# Editing a minibinder against Ottowia single-stranded DNA-binding protein

The target was single-stranded DNA-binding protein from Ottowia: MASTNMAVLTGYLGTDPEKRYFPDGTPQTTFRMGTTERWKDKNTGEPKSHTEWHNIVTQKGTAEFAATYLKKGDSVQVIGKLRTRKWTDRNGVDRYTTEIRSSDVQSLERKPADKAAPTTPPPQEEAPPEVSPDTRGFADMDDDLPF

The starting minibinder was: ELKFYVEYEVERINKNTYEVEVSVFDENGEYLFPFFYDIPVSEYSEKRVEELTREYAEFFLRQMLQ

The two are predicted to dock like this:
């Protein structure tokens, strides 16, 4: 049976992208991104959260996009392959690095012009989430409105 | 003069091409950055990959030190 290795991550950048060029001028860009889960403590009702950190590697046009348009703190969606390496540091401690080789990176930041909302009913996509928050996840993938 | 280590894995991604995924570490074993590149099957050998990987890693490290 064929195997599938694909990760889809939505979160935010923890570092500015770093673009590097091979000798032939081909670019690759790397950054770390965080994915955060939020919930309430069942016993105390306090808000809780946990962030997983991911190392992202991009190339070619995706690398140019990431380096040009993304900054630390930006919301982002990444699609790529998972790659985990185990290595032993100089103290004999086993460590692992999970890297995501990304084929698709999309900024989820609102453009200032869209947010600046000129006049008519602002294109606020339901800032107060009256609908179920869980169902809204699918709309993020639909690319939206024709404007 | 530049002291660093690389670890890499090679994967055949189609009938003509290997992909090499690299992790670069400093002399203390601290992870620095990853990268990857393709090498044609016709040019593949373990020695060639080792040489090219170190060459690329050094090239990237010098870009960082400017």
């Amino acid at each position: 049976m064929a195997s599938t290795n694909m990760a889809v991550l939505t979160g935010y950048l923890g570092t500015d992208p770093e673009k590097r060029y091979f000798p032939d001028g081909t670019p690759q860009t790397t950054f770390r991104m965080g994915t955060t889960e939020r919930w309430k403590d069942k016993n105390t009702g306090e808000p809780k959260s946990h962030t997983e950190w991911h190392n992202i590697v991009t190339q070619k046009g995706t690398a140019e996009f990431a380096a040009t348009y993304l900054k630390k703190g930006d919301s982002v969606q990444v699609i790529g392959k998972l790659r985990t390496r185990k290595w032993t540091d100089r103290n004999g401690v086993d460590r692992y690095t999970t890297e995501i080789r990304s084929s698709d990176v999309q900024s989820l930041e609102r453009k200032p012009a869209d947010k600046a909302a000129p006049t008519t009913p602002p294109p606020q996509e339901e800032a107060p989430p009256e609908v179920s928050p869980d169902t809204r996840g699918f709309a993020d993938m639909d690319d939206d409105l024709p404007f | 003069e530049l002291k660093f280590y690389v670890e890499y894995e090679v994967e055949r991604i189609n009938k003509n091409t290997y992909e090499v995924e690299v992790s670069v570490f400093d002399e203390n074993g601290e992870y620095l950055f990853p990268f990857f590149y393709d090498i044609p099957v016709s040019e593949y050998s373990e020695k060639r990959v080792e040489e090219l990987t170190r060459e690329y890693a050094e090239f990237f490290l010098r870009q960082m030190l400017q």

All structures and binding effects described here were computed, and none was measured.

## The binder's first two strands and its helix

The first candidate combined the binder edits E19D/F25L and came out ahead in the prediction. On the binder's second strand, the shorter Asp19 kept glutamate's salt bridge to target Arg101, while Leu25 replaced phenylalanine against target Trp87. Such similar contacts did not explain the gain. This candidate became the parent sequence, the best design so far and the base for further edits.

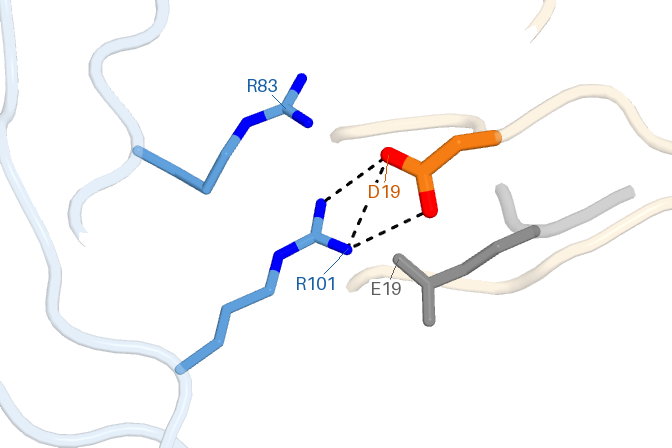
E19D beside target Arg83 and Arg101, with the old side chain gray, the new one orange and target residues blue. Only one of the repeated predictions is pictured each time, with dashes for its possible hydrogen bonds; the discussion ignores those that don't recur across predictions.

With E11T/F60K, the modelled interface deteriorated sharply, and both edits were dropped. Thr11, on the binder's first strand, lost glutamate's salt bridge to target Arg83. In the helix, Phe60 had rested against target Arg20, Tyr21 and Phe22, but lysine no longer reached Tyr21. Trading a ring for a positive charge beside an arginine may have added to the cost of the lost bridge.

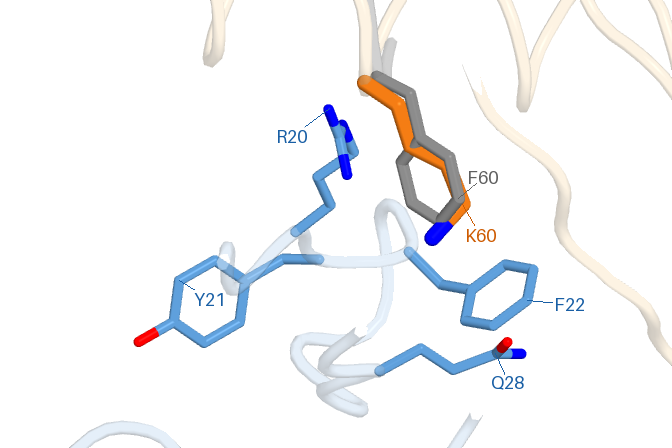
F60K with target Arg20, Tyr21, Phe22 and Gln28.

E9R/E11Q left predicted affinity about the same, so the parent sequence stayed. On the binder's first strand, Glu9 had touched target Arg85 and hydrogen-bonded to the Lys86 backbone, whereas Arg9 sat near the like charge of target Arg83. Gln11 only grazed that arginine, suggesting that the salt bridge from position 11 was dispensable.

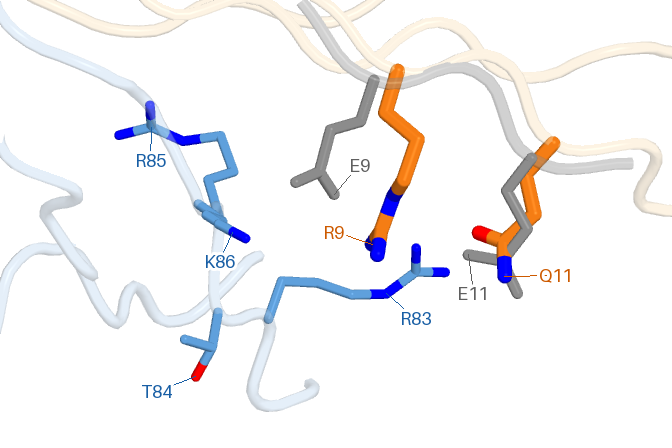
E9R/E11Q alongside the target stretch from Arg83 to Lys86.

## A binder loop and the surface around target Trp87

E30D made no real difference to the prediction and was not kept. The edit shortened an acidic side chain in a binder loop, and neither version made lasting contact with the target.

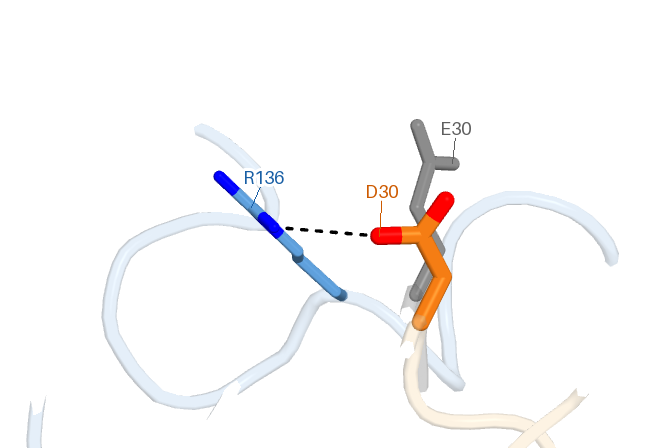
E30D shown with target Arg136.

The next candidate, E7H/E30S, finished level with the parent sequence in the prediction. On the binder's first strand, His7 lay against target Trp87 as glutamate had, while also reaching Thr88 and hydrogen-bonding to the Lys86 backbone. Binder Tyr5 gained a hydrogen bond to target Arg90, and the loop's Ser30 stayed unengaged. The extra contacts brought no evident benefit, and the edits were set aside.

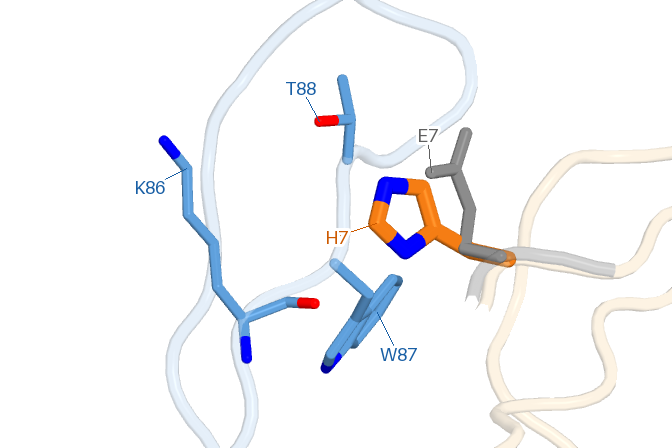
E7H next to target Lys86, Trp87 and Thr88.

Y5I/L25I was expected to leave affinity essentially unchanged and was not carried forward. Neither tyrosine nor isoleucine at position 5, on the first strand, held on to the target, although binder Glu7 gained a hydrogen bond to the backbone of target Thr88. Ile25 met target Trp87 as leucine had, so that ring seemed to accept either hydrophobic shape.

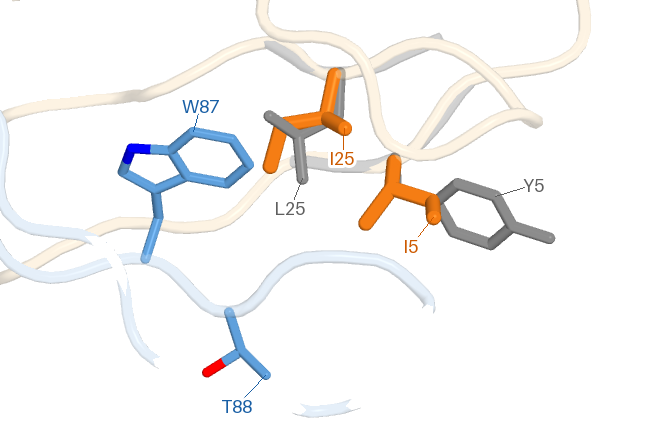
Y5I/L25I with target Trp87 and Thr88, the old binder overlaid on the new pose.

## The binder's third strand and helix

After P34T/F59R, the candidate fell far behind in the prediction and was discarded. Pro34, on the binder's third strand, had made a backbone hydrogen bond to target Gln28 and touched Glu99. Phe59 in the helix had covered target Tyr21, Phe22 and Pro23. The edited binder could not be placed reliably, leaving no new contacts to interpret.

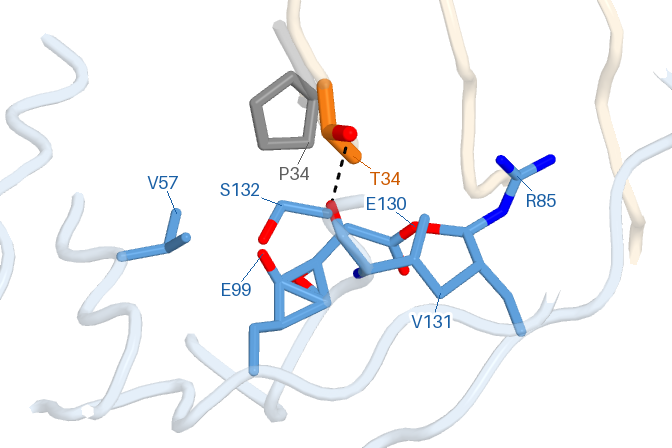
P34T with target residues including Val57, Arg85 and Glu99.

E9Q/Y56W made the modelled interaction much weaker, and the parent sequence stood. Binder Gln9 kept glutamate's contact with target Arg85 and its hydrogen bond to the Lys86 backbone, adding another to the Thr84 backbone. In the helix, Trp56 lay on target Phe22 and Pro23 just as tyrosine had. Binder Glu21 stopped packing against target Arg85, but these modest changes hardly accounted for so large a drop.

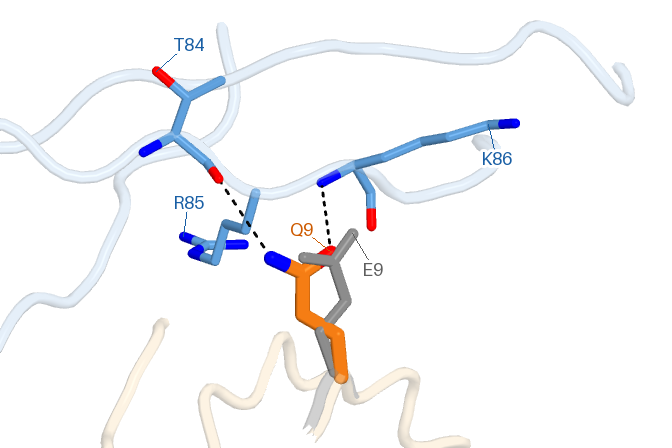
E9Q with target Thr84, Arg85 and Lys86, the old binder superimposed on the new pose.

## The strands facing the target's arginines

The charge reversal E21K was expected to enhance affinity. Glu21, on the binder's second strand, had formed salt bridges with target Arg83 and Arg101. Lysine gave these up and sat near the positive Arg83, but stayed against target Arg85 and hydrogen-bonded to the Thr84 backbone. That bond may have helped, though charge alone would have suggested the opposite outcome. Lys21 entered the parent sequence.

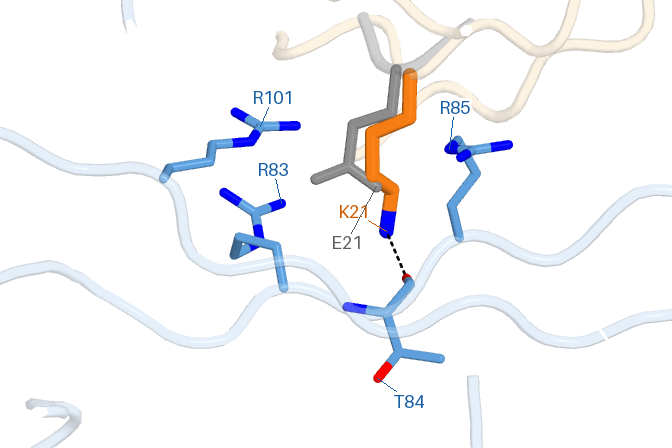
E21K among target Arg83, Thr84, Arg85 and Arg101.

With S23P, on the same strand, the modelled interface deteriorated badly, so serine was retained. It had hydrogen-bonded to target Arg85 and touched Trp87, while proline touched both without that bond. Target Arg85 gained a bond to the backbone of binder Val22 but lost its packing with Lys21 and its bond to Tyr31. Binder Glu9 also lost its bond to target Lys86. Proline lacks both a hydroxyl and a backbone NH, and it probably unsettled the strand.

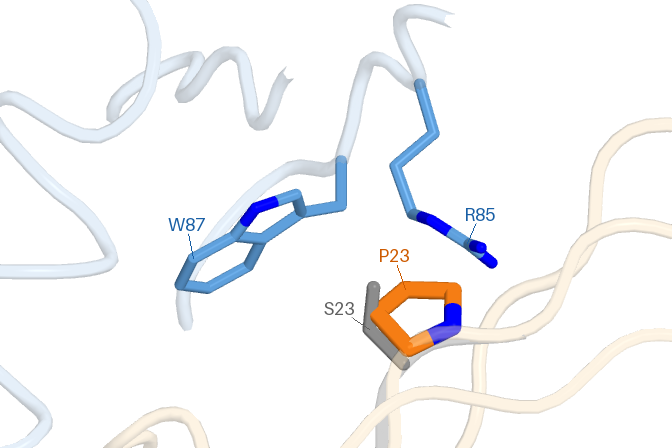
S23P beside target Arg85 and Trp87.

K21W/F36D came out far behind in the prediction and was rejected. Binder Trp21 leaned on target Arg83 and Arg85 without lysine's bond to Thr84. On the third strand, Phe36 had nestled against target Val57, Gln59 and Arg101; aspartate hydrogen-bonded to Gln59 and formed a salt bridge with Arg101 but left Val57. The binder shifted, gaining a bond from its Tyr31 to target Glu99 while losing contacts at target Lys86 and Trp87. Either edit could have been responsible.

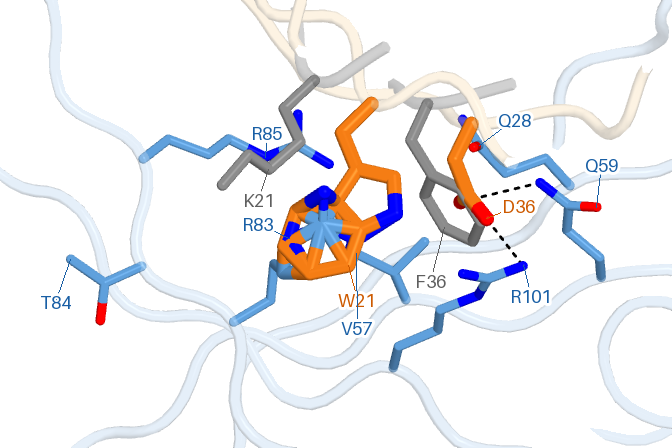
K21W/F36D with target residues including Val57, Gln59, Arg83, Arg85 and Arg101.

F33Y/P34L was expected to reduce affinity greatly and went no further. In the parent sequence, third-strand Phe33 had rested on target Arg20, and its neighbour Pro34 had contacted target Gln28 and Glu99. No dependable bound arrangement emerged for the candidate. As this had also happened with P34T/F59R, the rigid proline may have helped shape the strand, though neither candidate changed it alone.

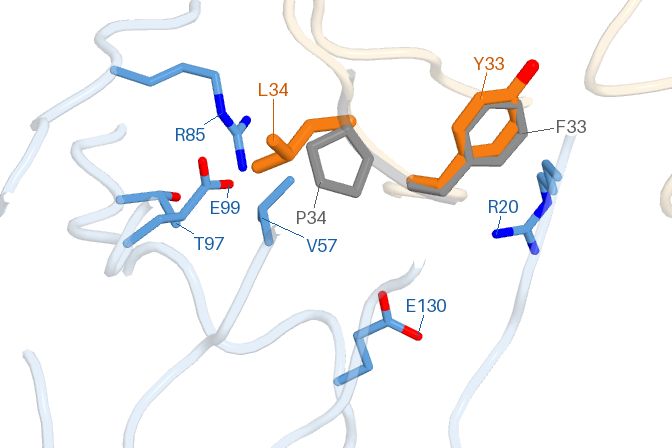
F33Y/P34L laid onto the earlier design's pose, with target residues including Arg20, Val57 and Glu99.

With K21D/F35I, the modelled interface improved, and both edits joined the parent sequence. Where lysine had faced a like charge, binder Asp21 formed salt bridges with target Arg83, Arg85 and Arg101. Ile35, on the third strand, preserved phenylalanine's contact with target Phe22. Binder Tyr31 also gained a hydrogen bond to target Glu99, and binder Pro34 reached target Val57. Since glutamate had trailed lysine, any benefit from aspartate probably depended on its shorter reach as well as its charge.

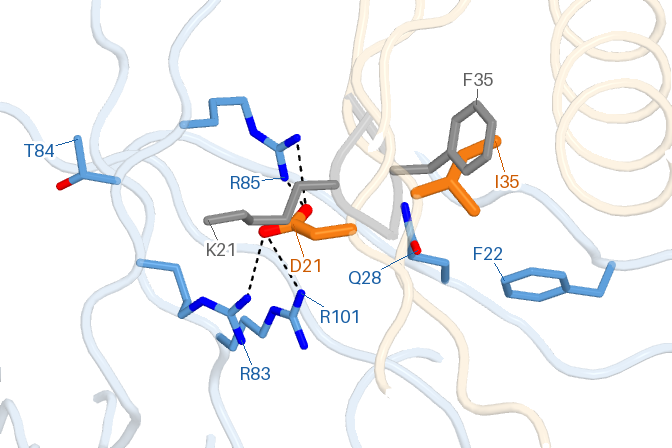
K21D/F35I with target residues including Phe22, Arg83, Arg85 and Arg101.

## The patches around target Val57 and Phe22

F36N weakened the modelled interaction and was not adopted. Binder Asn36 made backbone hydrogen bonds to target Gln28 and Gln59 and still touched Arg101, but the ring's packing against target Val57 and Gln59 was gone. As a lone edit, this was the clearest sign that the site preferred a large ring to a small polar group.

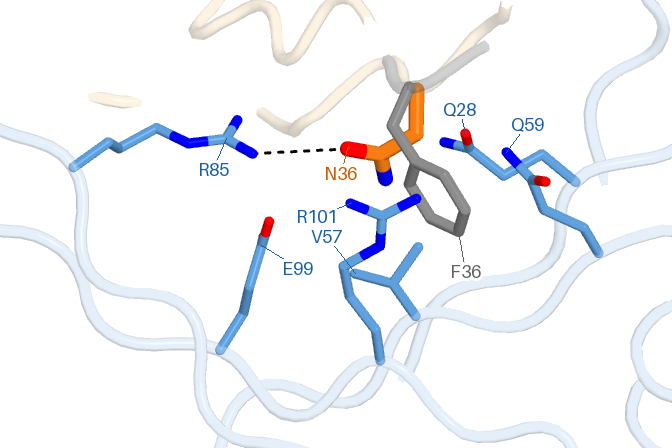
F36N with target residues including Gln28, Val57, Gln59 and Arg101.

For F59V, the prediction barely moved, and the parent sequence kept its phenylalanine. That helix residue had spanned target Tyr21, Phe22 and Pro23, whereas valine reached only Pro23, which binder Glu55 now touched too. A smaller hydrophobic side chain was apparently enough here.

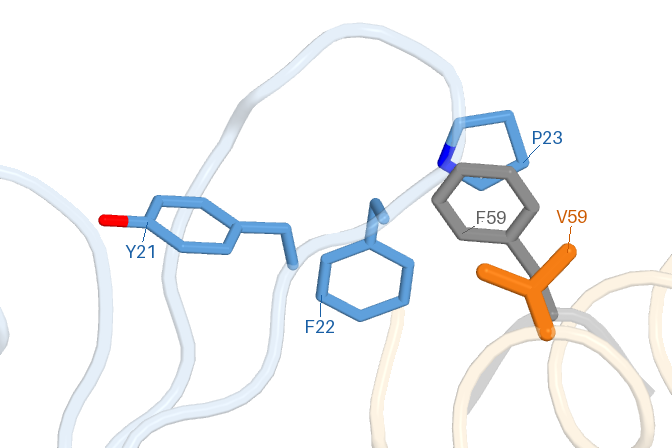
F59V beside target Tyr21, Phe22 and Pro23.

L25F/F36Y made the modelled interaction stronger and became the parent sequence. The restored Phe25 sat on target Trp87, as leucine had. Binder Tyr36 kept the ring contacts with target Val57, Gln59 and Arg101, adding a hydrogen bond to Arg85 and a backbone bond to Gln28. The binder also shifted: its Glu30 reached target Trp87, near the like-charged Asp89, and its Glu9 took over from Glu11 and Asp19 in pairing with target Arg83. Binder Asp21 lost its bridge to target Arg101. Tyrosine's hydroxyl plausibly helped, but its effect was not isolated.

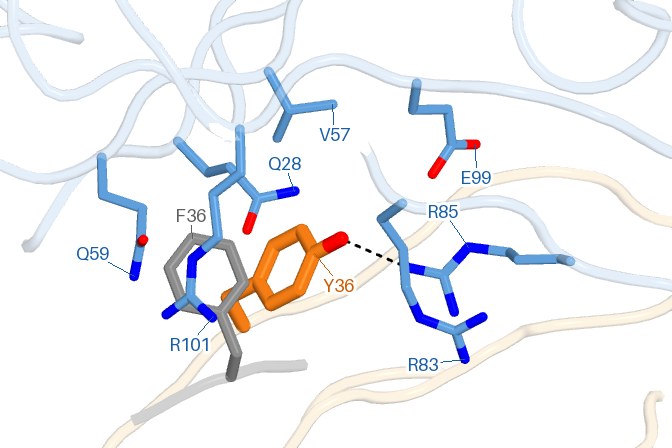
F36Y with target residues including Gln28, Val57, Gln59, Arg85 and Arg101.

D26E/Y36Q was expected to reduce affinity substantially, and neither edit was kept. Loop position 26 had no stable target partner with either acid. Binder Gln36 hydrogen-bonded to target Gln28 and Arg101 but lost tyrosine's contacts with Val57, Gln59 and Arg85. The binder moved, restoring the bridge from its Glu11 to target Arg83 while its Glu30 lost contacts with target Trp87 and Arg90. The missing ring seemed the likelier cause.

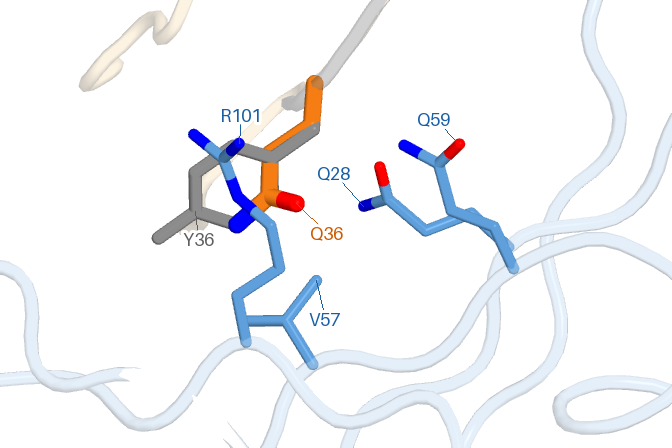
Y36Q with target Gln28, Val57, Gln59 and Arg101, the old binder overlaid on the new pose.

P34V/Q63M landed far behind in the prediction, leaving the parent sequence unchanged. Binder Val34 kept proline's contacts with target Gln28, Val57 and Glu99 but exchanged Phe138 for Arg85, which lost its hydrogen bond to binder Tyr31. In the helix, Met63 still lay against target Arg20 and Tyr21 but lacked the amide that had bonded to the Tyr21 backbone. Losses at either site may have mattered.

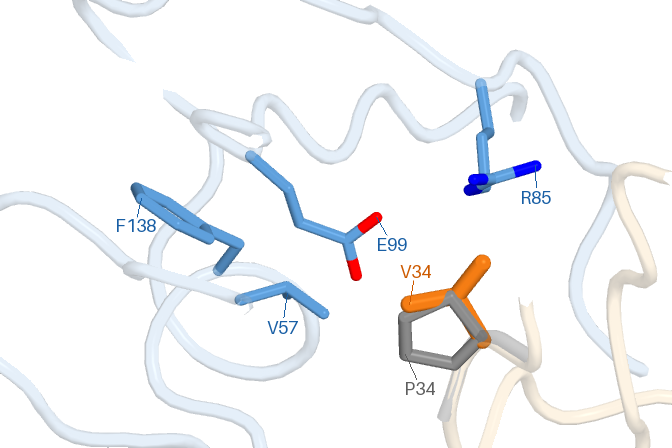
P34V among target Val57, Arg85, Glu99 and Phe138.

## The whole interface

The best design overall was the candidate made by L25F/F36Y: ELKFYVEYEVERINKNTYDVDVSVFDENGEYLFPIYYDIPVSEYSEKRVEELTREYAEFFLRQMLQ

It differed from the start by E19D/E21D/F35I/F36Y, position 25 having returned to phenylalanine. It came out far ahead of the starting minibinder in the prediction, with a confidently modelled interface.

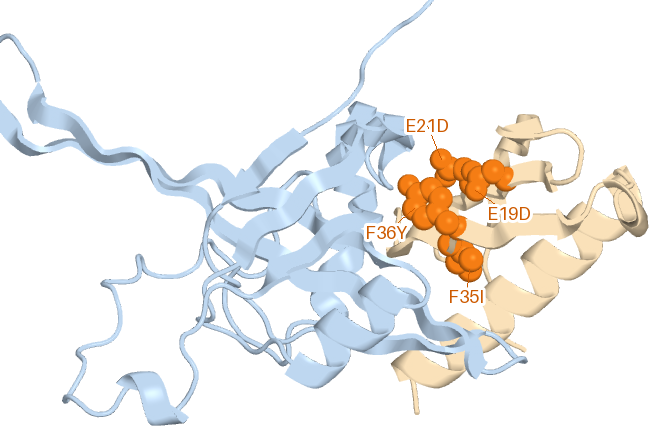
The final complex, with the target pale blue, the binder pale orange and side chains that differ from the start as orange spheres.

Against this target, the predictions favored an aromatic ring at binder position 36, over target Val57, Gln59 and Arg101, with tyrosine also able to bond to Arg85. Facing the target's arginines, they favored short acids at positions 19 and 21 and a hydrogen-bonding serine at 23, although charge alone was a poor guide at 21. Hydrophobic side chains of several shapes suited position 25, against target Trp87, and positions 35 and 59, around target Phe22 and Pro23.

The predictions argued against proline at 23 and against polar side chains without a ring at 36. On the less direct evidence of paired edits, they also favored keeping the binder's Phe33 and Pro34, its helix aromatics Tyr56 and Phe60, and the amide of Gln63, and avoiding positive charges at 59 and 60.